Engineer: A phenylalanine preceded by two arginines marks this site on a bacterial MoaD/ThiS family protein.

The target sequence is: MADTETTIRIPTQLRTLTGGQEEVKAQGATVAEIIEHLERAHPGIRARLLDDKGVRRFVNIFVGDEDIRFLDGLATPLKTGDQITIVPAIAGGA

The starting nanobody is: QVQLQESGGGLVQAGGSLRLSCTTSGLIDGIEEISWFRQAPGEEREFVGAISLVFDLTDYADSVKGRFTISRDNAKNTFYLQMNSLKTEDTAVYYCAAERISVRNPGTLEKYWGQGTQVTVSS

Predicted complex (target, then binder):
């Protein structure tokens, strides 16, 4: 059993990939590892979150209340009790 | 697999307006994003703006914010770039691009480009 199981909140637009689930669980030491776990469990979700340059422009990924762009990006480490939130990037200019 | 055709380019005076079109055809199911880029002579290709079909959101380069607007007509598989308050520095070849889910490699995206349309803004 992994002590680093993380709950991930899924935006409405992506819930067809998670069987309608608003929250899913995944294991990994970093955000990158979490996304790889999510892709194995929910095929297609990685392409909706990432491109060749990292997190896609219309997606924000939070660990707790901090956007990972202000942390270590996809290498951001996770600890027990962390929650990941995936949301559309509403600030349309940047 | 996906074909993109830009149209609507031409010569326009500074301060004027122009609307570019990007018509998509071929394997268009699974297109998730349409974007516009431009390239002036001797310069690198520059992001102009994009629309997400997944989130129905738009994003623009700072140099064009408030002047350019992306819209779409789903019935015609056509996307528009409305360019207002044009400046001579907007002179470039404008390209549309599409990103879609790869049929051959699920979980990845493929990017397709149009051939471009010239926009020339005279002073």
């Amino acid at each position: 059993m992994a002590d680093t199981e993380t709950t991930i909140r899924i935006p409405t637009q992506l819930r067809t990939l998670t069987g309608g689930q608003e929250e899913v669980k995944a294991q990994g030491a970093t955000v990158a590892e979490i996304i790889e776990h999510l892709e194995r469990a929910h095929p297609g979700i990685r392409a909706r979150l990432l491109d060749d340059k990292g997190v896609r422009r219309f997606v924000n990924i939070f660990v707790g209340d901090e956007d990972i762009r202000f942390l270590d990006g996809l290498a951001t480490p996770l600890k027990t009790g962390d929650q990941i939130t995936i949301v559309p990037a509403i600030a349309g200019g940047a | 697999q996906v074909q993109l055709q830009e149209s609507g380019g031409g010569l326009v005076q500074a301060g004027g307006s122009l609307r570019l079109s990007c018509t998509t055809s071929g394997l268009i199911d699974g297109i998730e994003e349409i974007s516009w880029f431009r390239q002036a002579p001797g310069e690198e290709r520059e992001f102009v703006g994009a629309i997400s079909l997944v989130f129905d959101l738009t994003d623009y380069a700072d140099s064009v914010k408030g002047r350019f607007t992306i819209s779409r007509d789903n019935a015609k598989n056509t996307f528009y770039l409305q360019m207002n308050s044009l400046k001579t520095e907007d002179t470039a070849v404008y390209y549309c691009a599409a990103e879609r889910i790869s049929v051959r490699n699920p979980g990845t995206l493929e990017k397709y480009w149009g051939q471009g349309t010239q926009v020339t803004v005279s002073s």

Numbering is sequential along each chain, not by an antibody scheme. How do they meet?

Analyst: The binder's CDR2 gathers around target Phe58, while its acidic residues pair with target Arg48, Arg56 and Arg57. All structures and binding changes here are computed predictions, not observations.

Engineer: What happens in the binder's CDR3 with methionine in place of Thr108 and valine in place of Leu109?

Analyst: Computed binding is about level, so the start remains the running best. Position 108 still only grazes target Ala47, and the shorter valine keeps Ala47 but loses target Arg56.

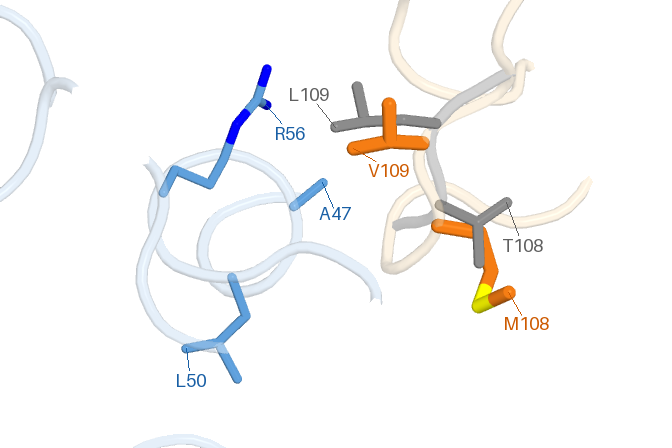
Met108 and Val109 near target Ala47, Leu50 and Arg56, with old side chains gray, new ones orange and target residues blue. In every panel, a dashed line is a polar contact in that particular model; the text goes by what most predictions agree on, which may be fewer bonds.

Engineer: And valine in place of Leu57, in CDR2?

Analyst: It underperforms in silico. Both side chains lie against target Phe58. Binder Leu109 loses target Arg56, but that contact seems dispensable in the previous step, so the cause is unclear.

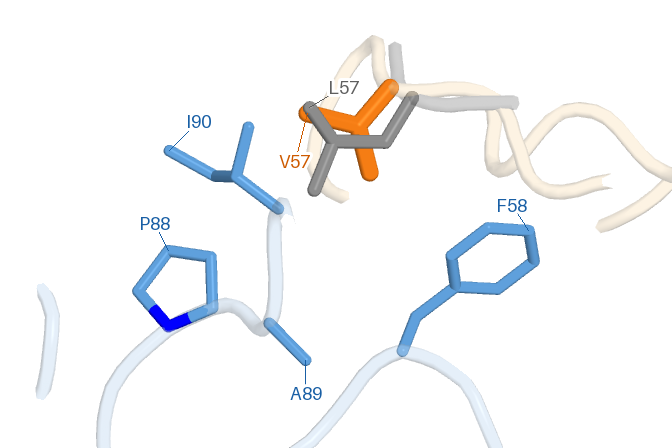
Valine in place of Leu57, near target Phe58 and Pro88.

Engineer: What about serine in place of Leu57?

Analyst: It roughly ties by the score. Serine also meets target Phe58, and Leu109 loses the same contact. Position 57 apparently does not require hydrophobic bulk.

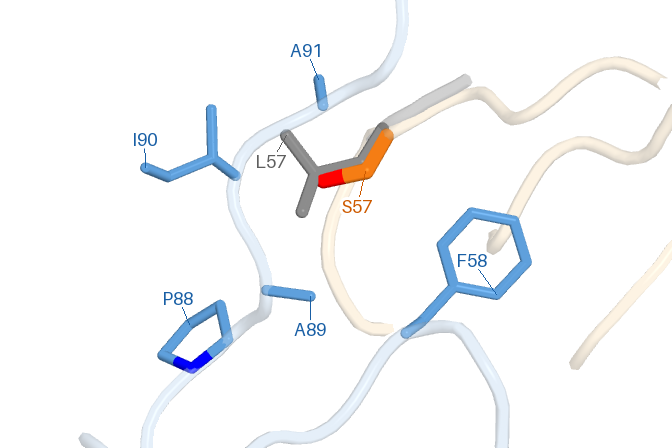
Serine in place of Leu57, near target Phe58 and Ala89.

Engineer: And leucine in place of Ile101, in CDR3?

Analyst: Computed binding hardly moves. The isomer trades contact with target Ala47 for a glancing touch on Arg48, while binder Glu32 and Leu109 release target Arg56.

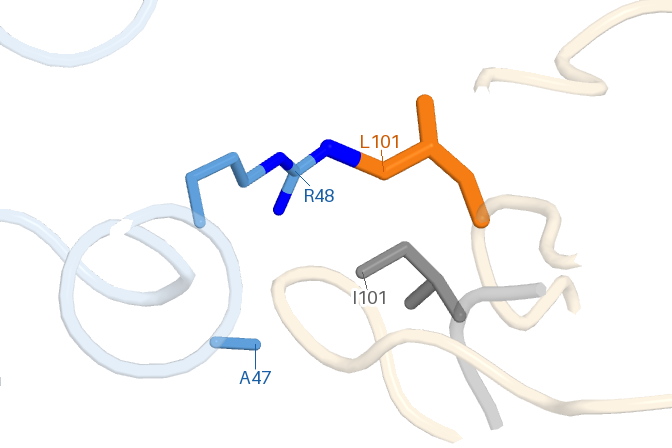
Leucine in place of Ile101, beside target Ala47 and Arg48.

Engineer: How about aspartate in place of Phe55 and serine in place of Asp59, both in CDR2?

Analyst: Computed binding goes down sharply, and no reliable bound arrangement emerges. Phe55 originally nestles among target Gln13, Leu14, Phe58, Val59 and Pro88, and Asp59 forms a salt bridge with target Arg57. Putting charge on a largely nonpolar patch and removing an ion pair could both hurt.

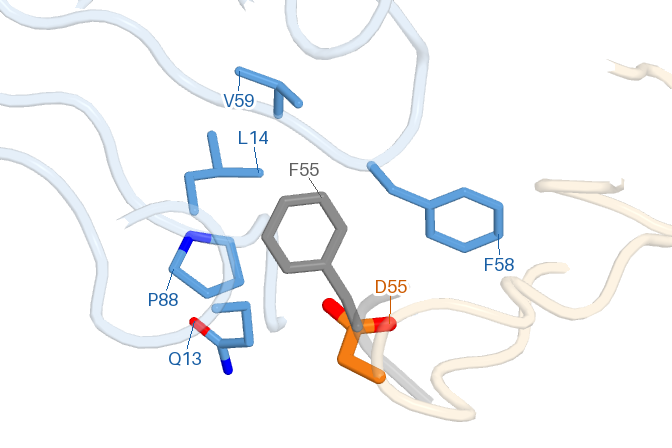
Aspartate in place of Phe55, overlaid on the earlier pose near target Leu14, Val59 and Pro88.

Engineer: Staying in CDR2, tyrosine in place of both Val54 and Asp59?

Analyst: The pair is inferior by the score. Tyr54 turns faint contacts with target Gln13, Leu14 and Arg48 into close ones and hydrogen-bonds to the Gln13 backbone. Tyr59 rests against target Arg57 and Phe58 but has no charge for the salt bridge, a loss that may outweigh those gains.

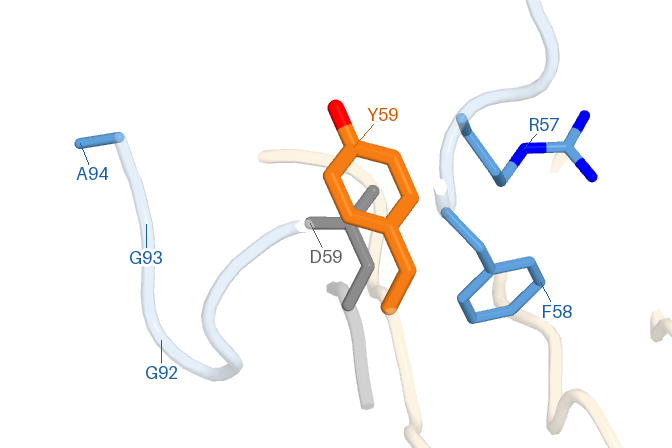
Tyrosine in place of Asp59, near target Arg57 and Phe58.

Engineer: And glutamate in place of Asp59, with glycine in place of Leu109?

Analyst: That underperforms heavily in silico, leaving the binder's placement uncertain. The longer acid may fit target Arg57 poorly, while glycine removes the side chain that meets target Ala47 and Arg56 and may loosen CDR3. The effects cannot be separated.

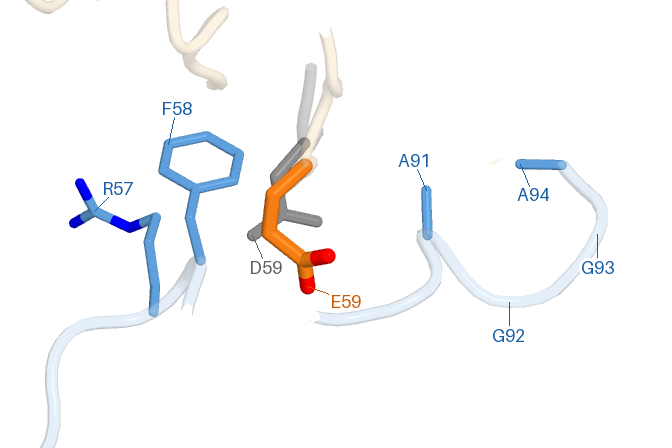
Glutamate in place of Asp59, near target Arg57 and Phe58.

Engineer: What does glutamine in place of Glu33 do in CDR1?

Analyst: The design holds level by the score. Salt bridges to target Arg56 and Arg57 give way to a hydrogen bond with Arg56, and contact with Phe58 persists. A neutral polar group seems sufficient.

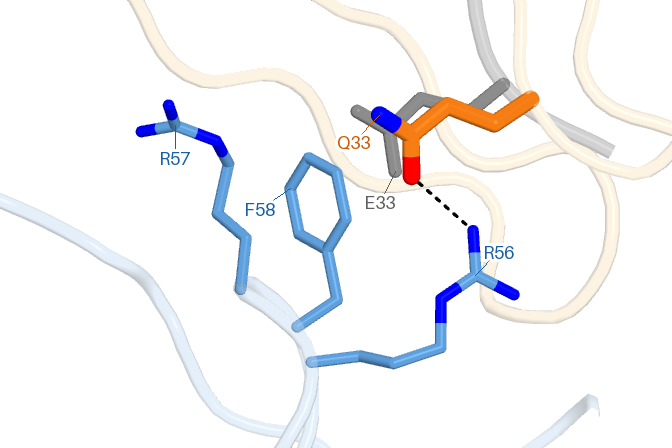
Glutamine in place of Glu33, beside target Arg56, Arg57 and Phe58.

Engineer: And tyrosine in place of neighboring Glu32, with glutamate in place of Leu109?

Analyst: Computed binding goes down. Tyr32 hydrogen-bonds to target Arg56 but gives up the salt bridges to Arg48 and Arg56. Glu109 leaves target Ala47 and skims Leu50, Asp51 and Asp52, where another acid is plausibly unwelcome.

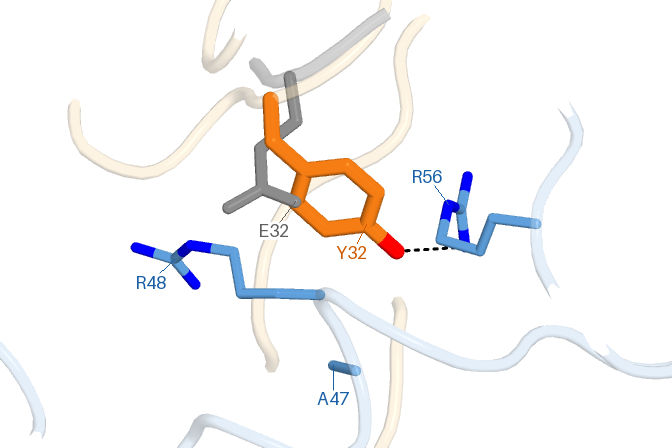
Tyrosine in place of Glu32, near target Ala47, Arg48 and Arg56.

Engineer: What about arginine in place of Leu57?

Analyst: It performs about equally in silico. It keeps target Phe58 and adds a hydrogen bond to the target's Ala89 backbone, without evident benefit.

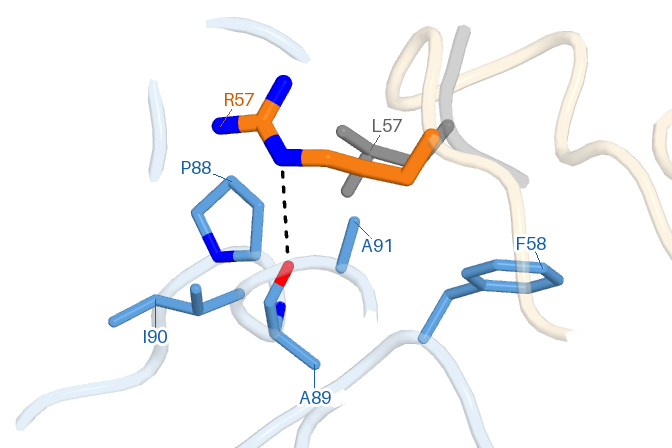
Arginine in place of Leu57, near target Phe58 and Ala89.

Engineer: Suppose we have aspartate in place of Ser52 in CDR2 and valine in place of Glu99 in CDR3?

Analyst: That is inferior by the score to the running best, still the start. Binder Asp52 touches target Phe58 as serine does, while Val99 has no stable partner. Losing Glu99's bridge to target Arg56 with nothing replacing it may be the cost.

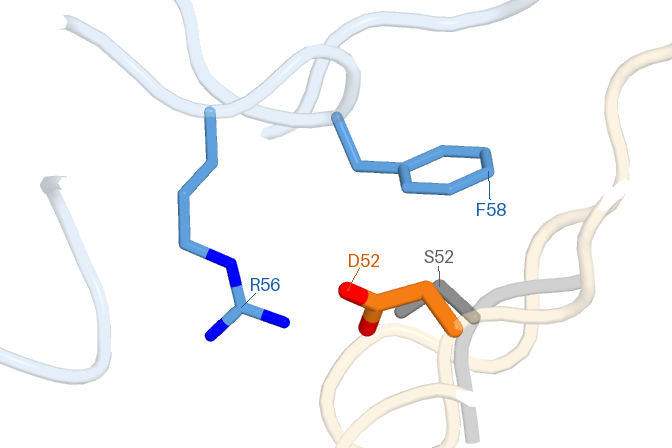
Aspartate in place of Ser52, near target Arg56 and Phe58.

Engineer: And valine in place of Ile101?

Analyst: It outperforms the start in silico and becomes the running best. The smaller side chain leaves target Ala47 and just brushes Arg48. Binder Glu32 loses its close fit against Arg48 and its bridge to Arg56, which Leu109 also releases. These losses do not explain the gain.

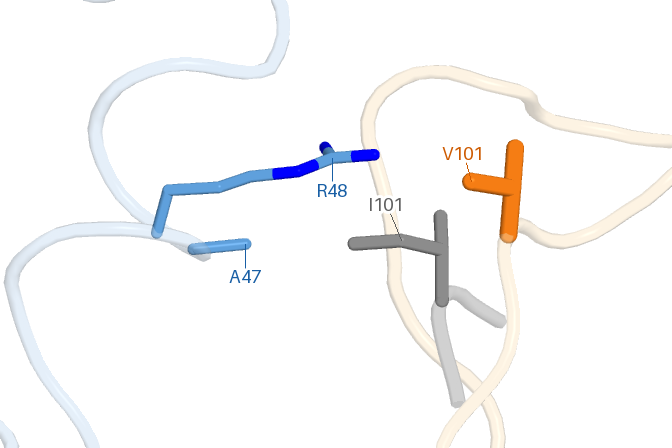
Valine in place of Ile101, beside target Ala47 and Arg48.

Engineer: Carrying Val101 forward, what about lysine in place of Glu99 and aspartate in place of Lys111, both in CDR3?

Analyst: Computed binding goes down. Lys99 forfeits the bridge to target Arg56, and position 111, previously unengaged, brings an acid near target Asp52. Either charge reversal could introduce repulsion.

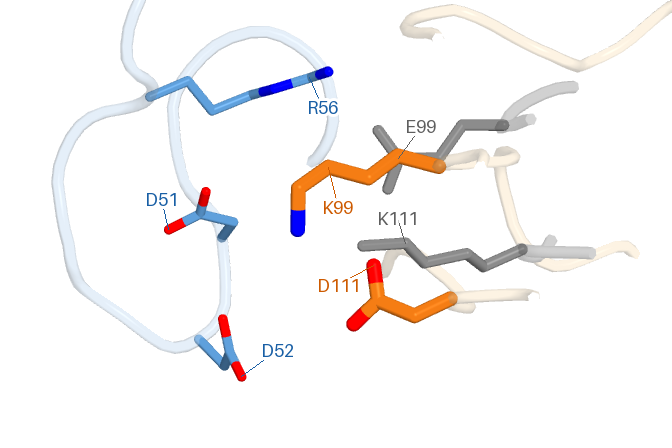
The Lys99 and Asp111 substitutions, near target Asp51, Asp52 and Arg56.

Engineer: And aspartate in place of Ser52 with lysine in place of Glu99?

Analyst: This step underperforms in silico. Binder Asp52 takes over Glu99's pairing with target Arg56, and Lys99 pairs with target Asp51, while binder Phe55 loses target Phe58. New salt bridges evidently guarantee nothing.

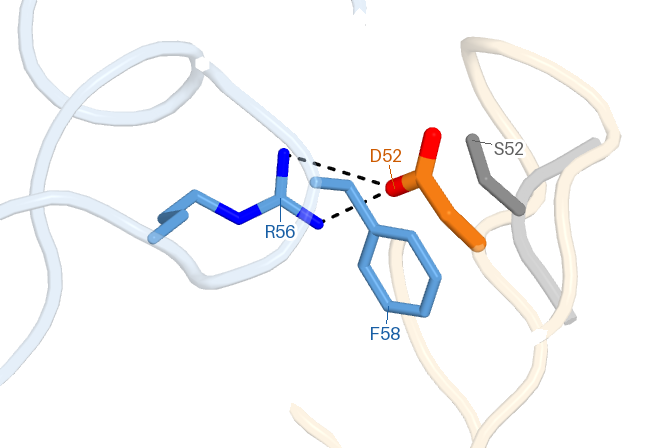
Aspartate in place of Ser52, beside target Arg56 and Phe58.

Engineer: In CDR2, isoleucine in place of Thr58 with tyrosine in place of Asp59?

Analyst: By the score, it is inferior. Binder position 58 stays marginal to target Phe58, and Tyr59 again replaces the salt bridge to target Arg57 with uncharged contact, the likelier cause.

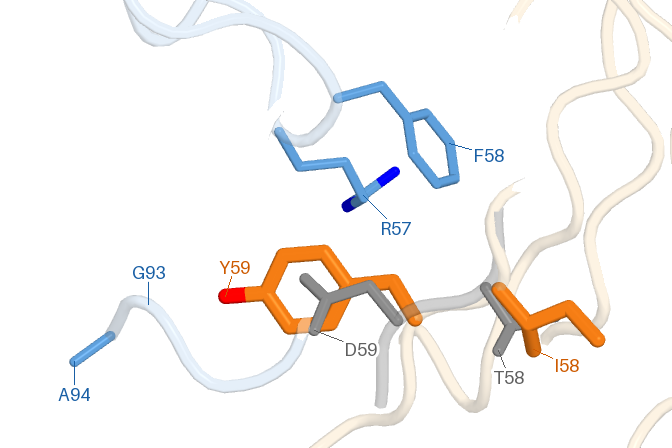
The Ile58 and Tyr59 substitutions, near target Arg57 and Phe58.

Engineer: What about lysine in place of Glu99 alone?

Analyst: Computed binding goes down. Its salt bridge switches from target Arg56 to Asp51, and a positive charge near Arg56 may be unfavorable. Lysine could therefore account for both earlier declines that include it.

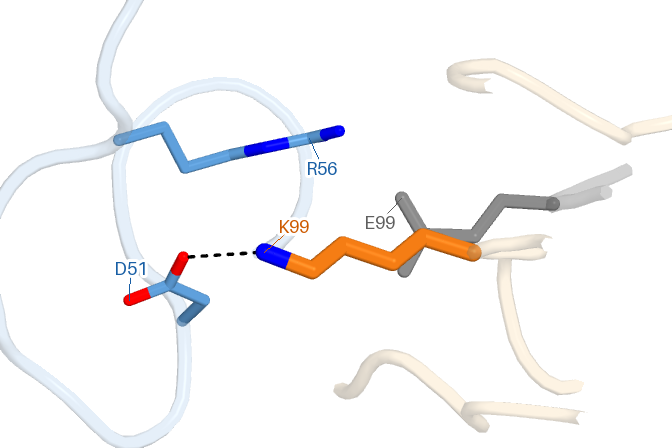
Lysine in place of Glu99, near target Asp51 and Arg56.

Engineer: And lysine in place of Pro106, in CDR3?

Analyst: It underperforms in silico. A light touch on target Arg48 shifts to Glu39, and target Ala47 gains binder Val101 but loses Leu109. Proline's rigidity may help position this loop.

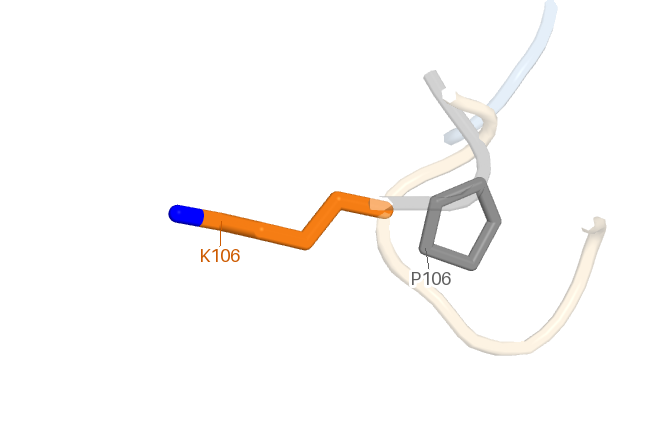
Lysine in place of Pro106, with the old binder overlaid on the new pose and no target residue close enough to draw.

Engineer: How does tyrosine in place of Ser52 fare?

Analyst: It is inferior by the score. The ring keeps target Phe58, adds Arg56 and hydrogen-bonds to the Arg48 backbone. However, binder Phe55 trades target Leu14 for Pro11, suggesting that the bulk disturbs its seating.

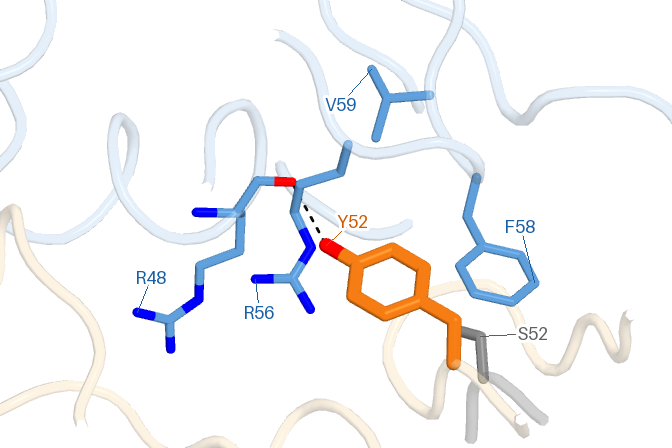
Tyrosine in place of Ser52, near target Arg48, Arg56 and Phe58.

Engineer: And leucine in place of Glu32 with aspartate in place of Ser52?

Analyst: Computed binding goes up, making this the running best. Leu32 exchanges a salt bridge with target Arg48 for nonpolar contact with helix residues Ala47 and Arg48. Binder Asp52 keeps target Phe58 and pairs with Arg56, while Glu99 loses that pairing and sits near the like charge of target Asp51. Binder Val54 settles against Arg48, and Phe55 gains target Pro11 but loses Phe58. Helix coverage and a relocated ion pair may both help, but neither substitution is assessed alone.

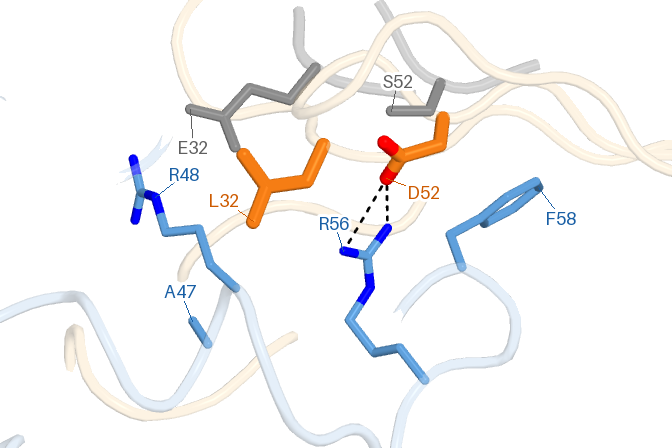
The Leu32 and Asp52 substitutions, near target Ala47, Arg48, Arg56 and Phe58.

Engineer: Which design is best overall?

Analyst: The one carrying Leu32, Asp52 and Val101. It is far superior to the start by the score, with a confidently predicted interface.

Its sequence is: QVQLQESGGGLVQAGGSLRLSCTTSGLIDGILEISWFRQAPGEEREFVGAIDLVFDLTDYADSVKGRFTISRDNAKNTFYLQMNSLKTEDTAVYYCAAERVSVRNPGTLEKYWGQGTQVTVSS

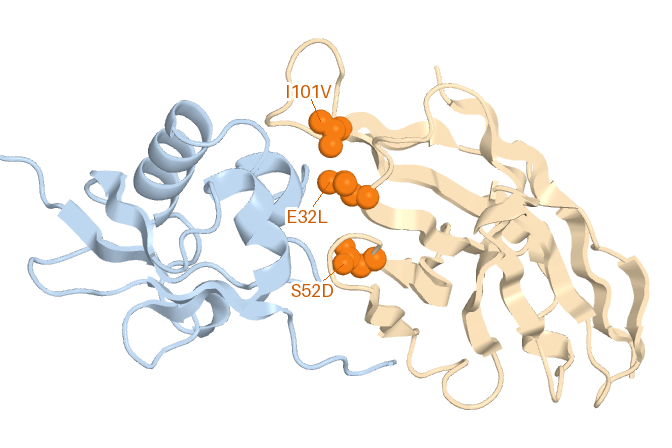
The final complex, with the target pale blue, the binder pale orange and the substituted side chains as orange spheres.

Engineer: What does this target want from a binder?

Analyst: The predictions favor a snug surround for target Phe58, supplied by binder Glu33, Ala50, Asp52, Leu57 and Asp59, with the short acids at 52 and 59 meeting target Arg56 and Arg57. They also favor aromatic Phe55 on the patch around target Leu14 and Pro88, although the evidence for these three residues comes from paired substitutions. By the target helix, the favored design has nonpolar Leu32 and Leu109, compact Val101 and rigid Pro106.

Position 33 tolerates glutamine, and 57 accepts serine or arginine but not valine. Glutamate remains preferred at 99, though its salt bridge cannot be the whole reason, since the best design lacks it. The predictions discourage lysine at 99 or 106, tyrosine at 52, and combinations that replace Phe55 or Asp59.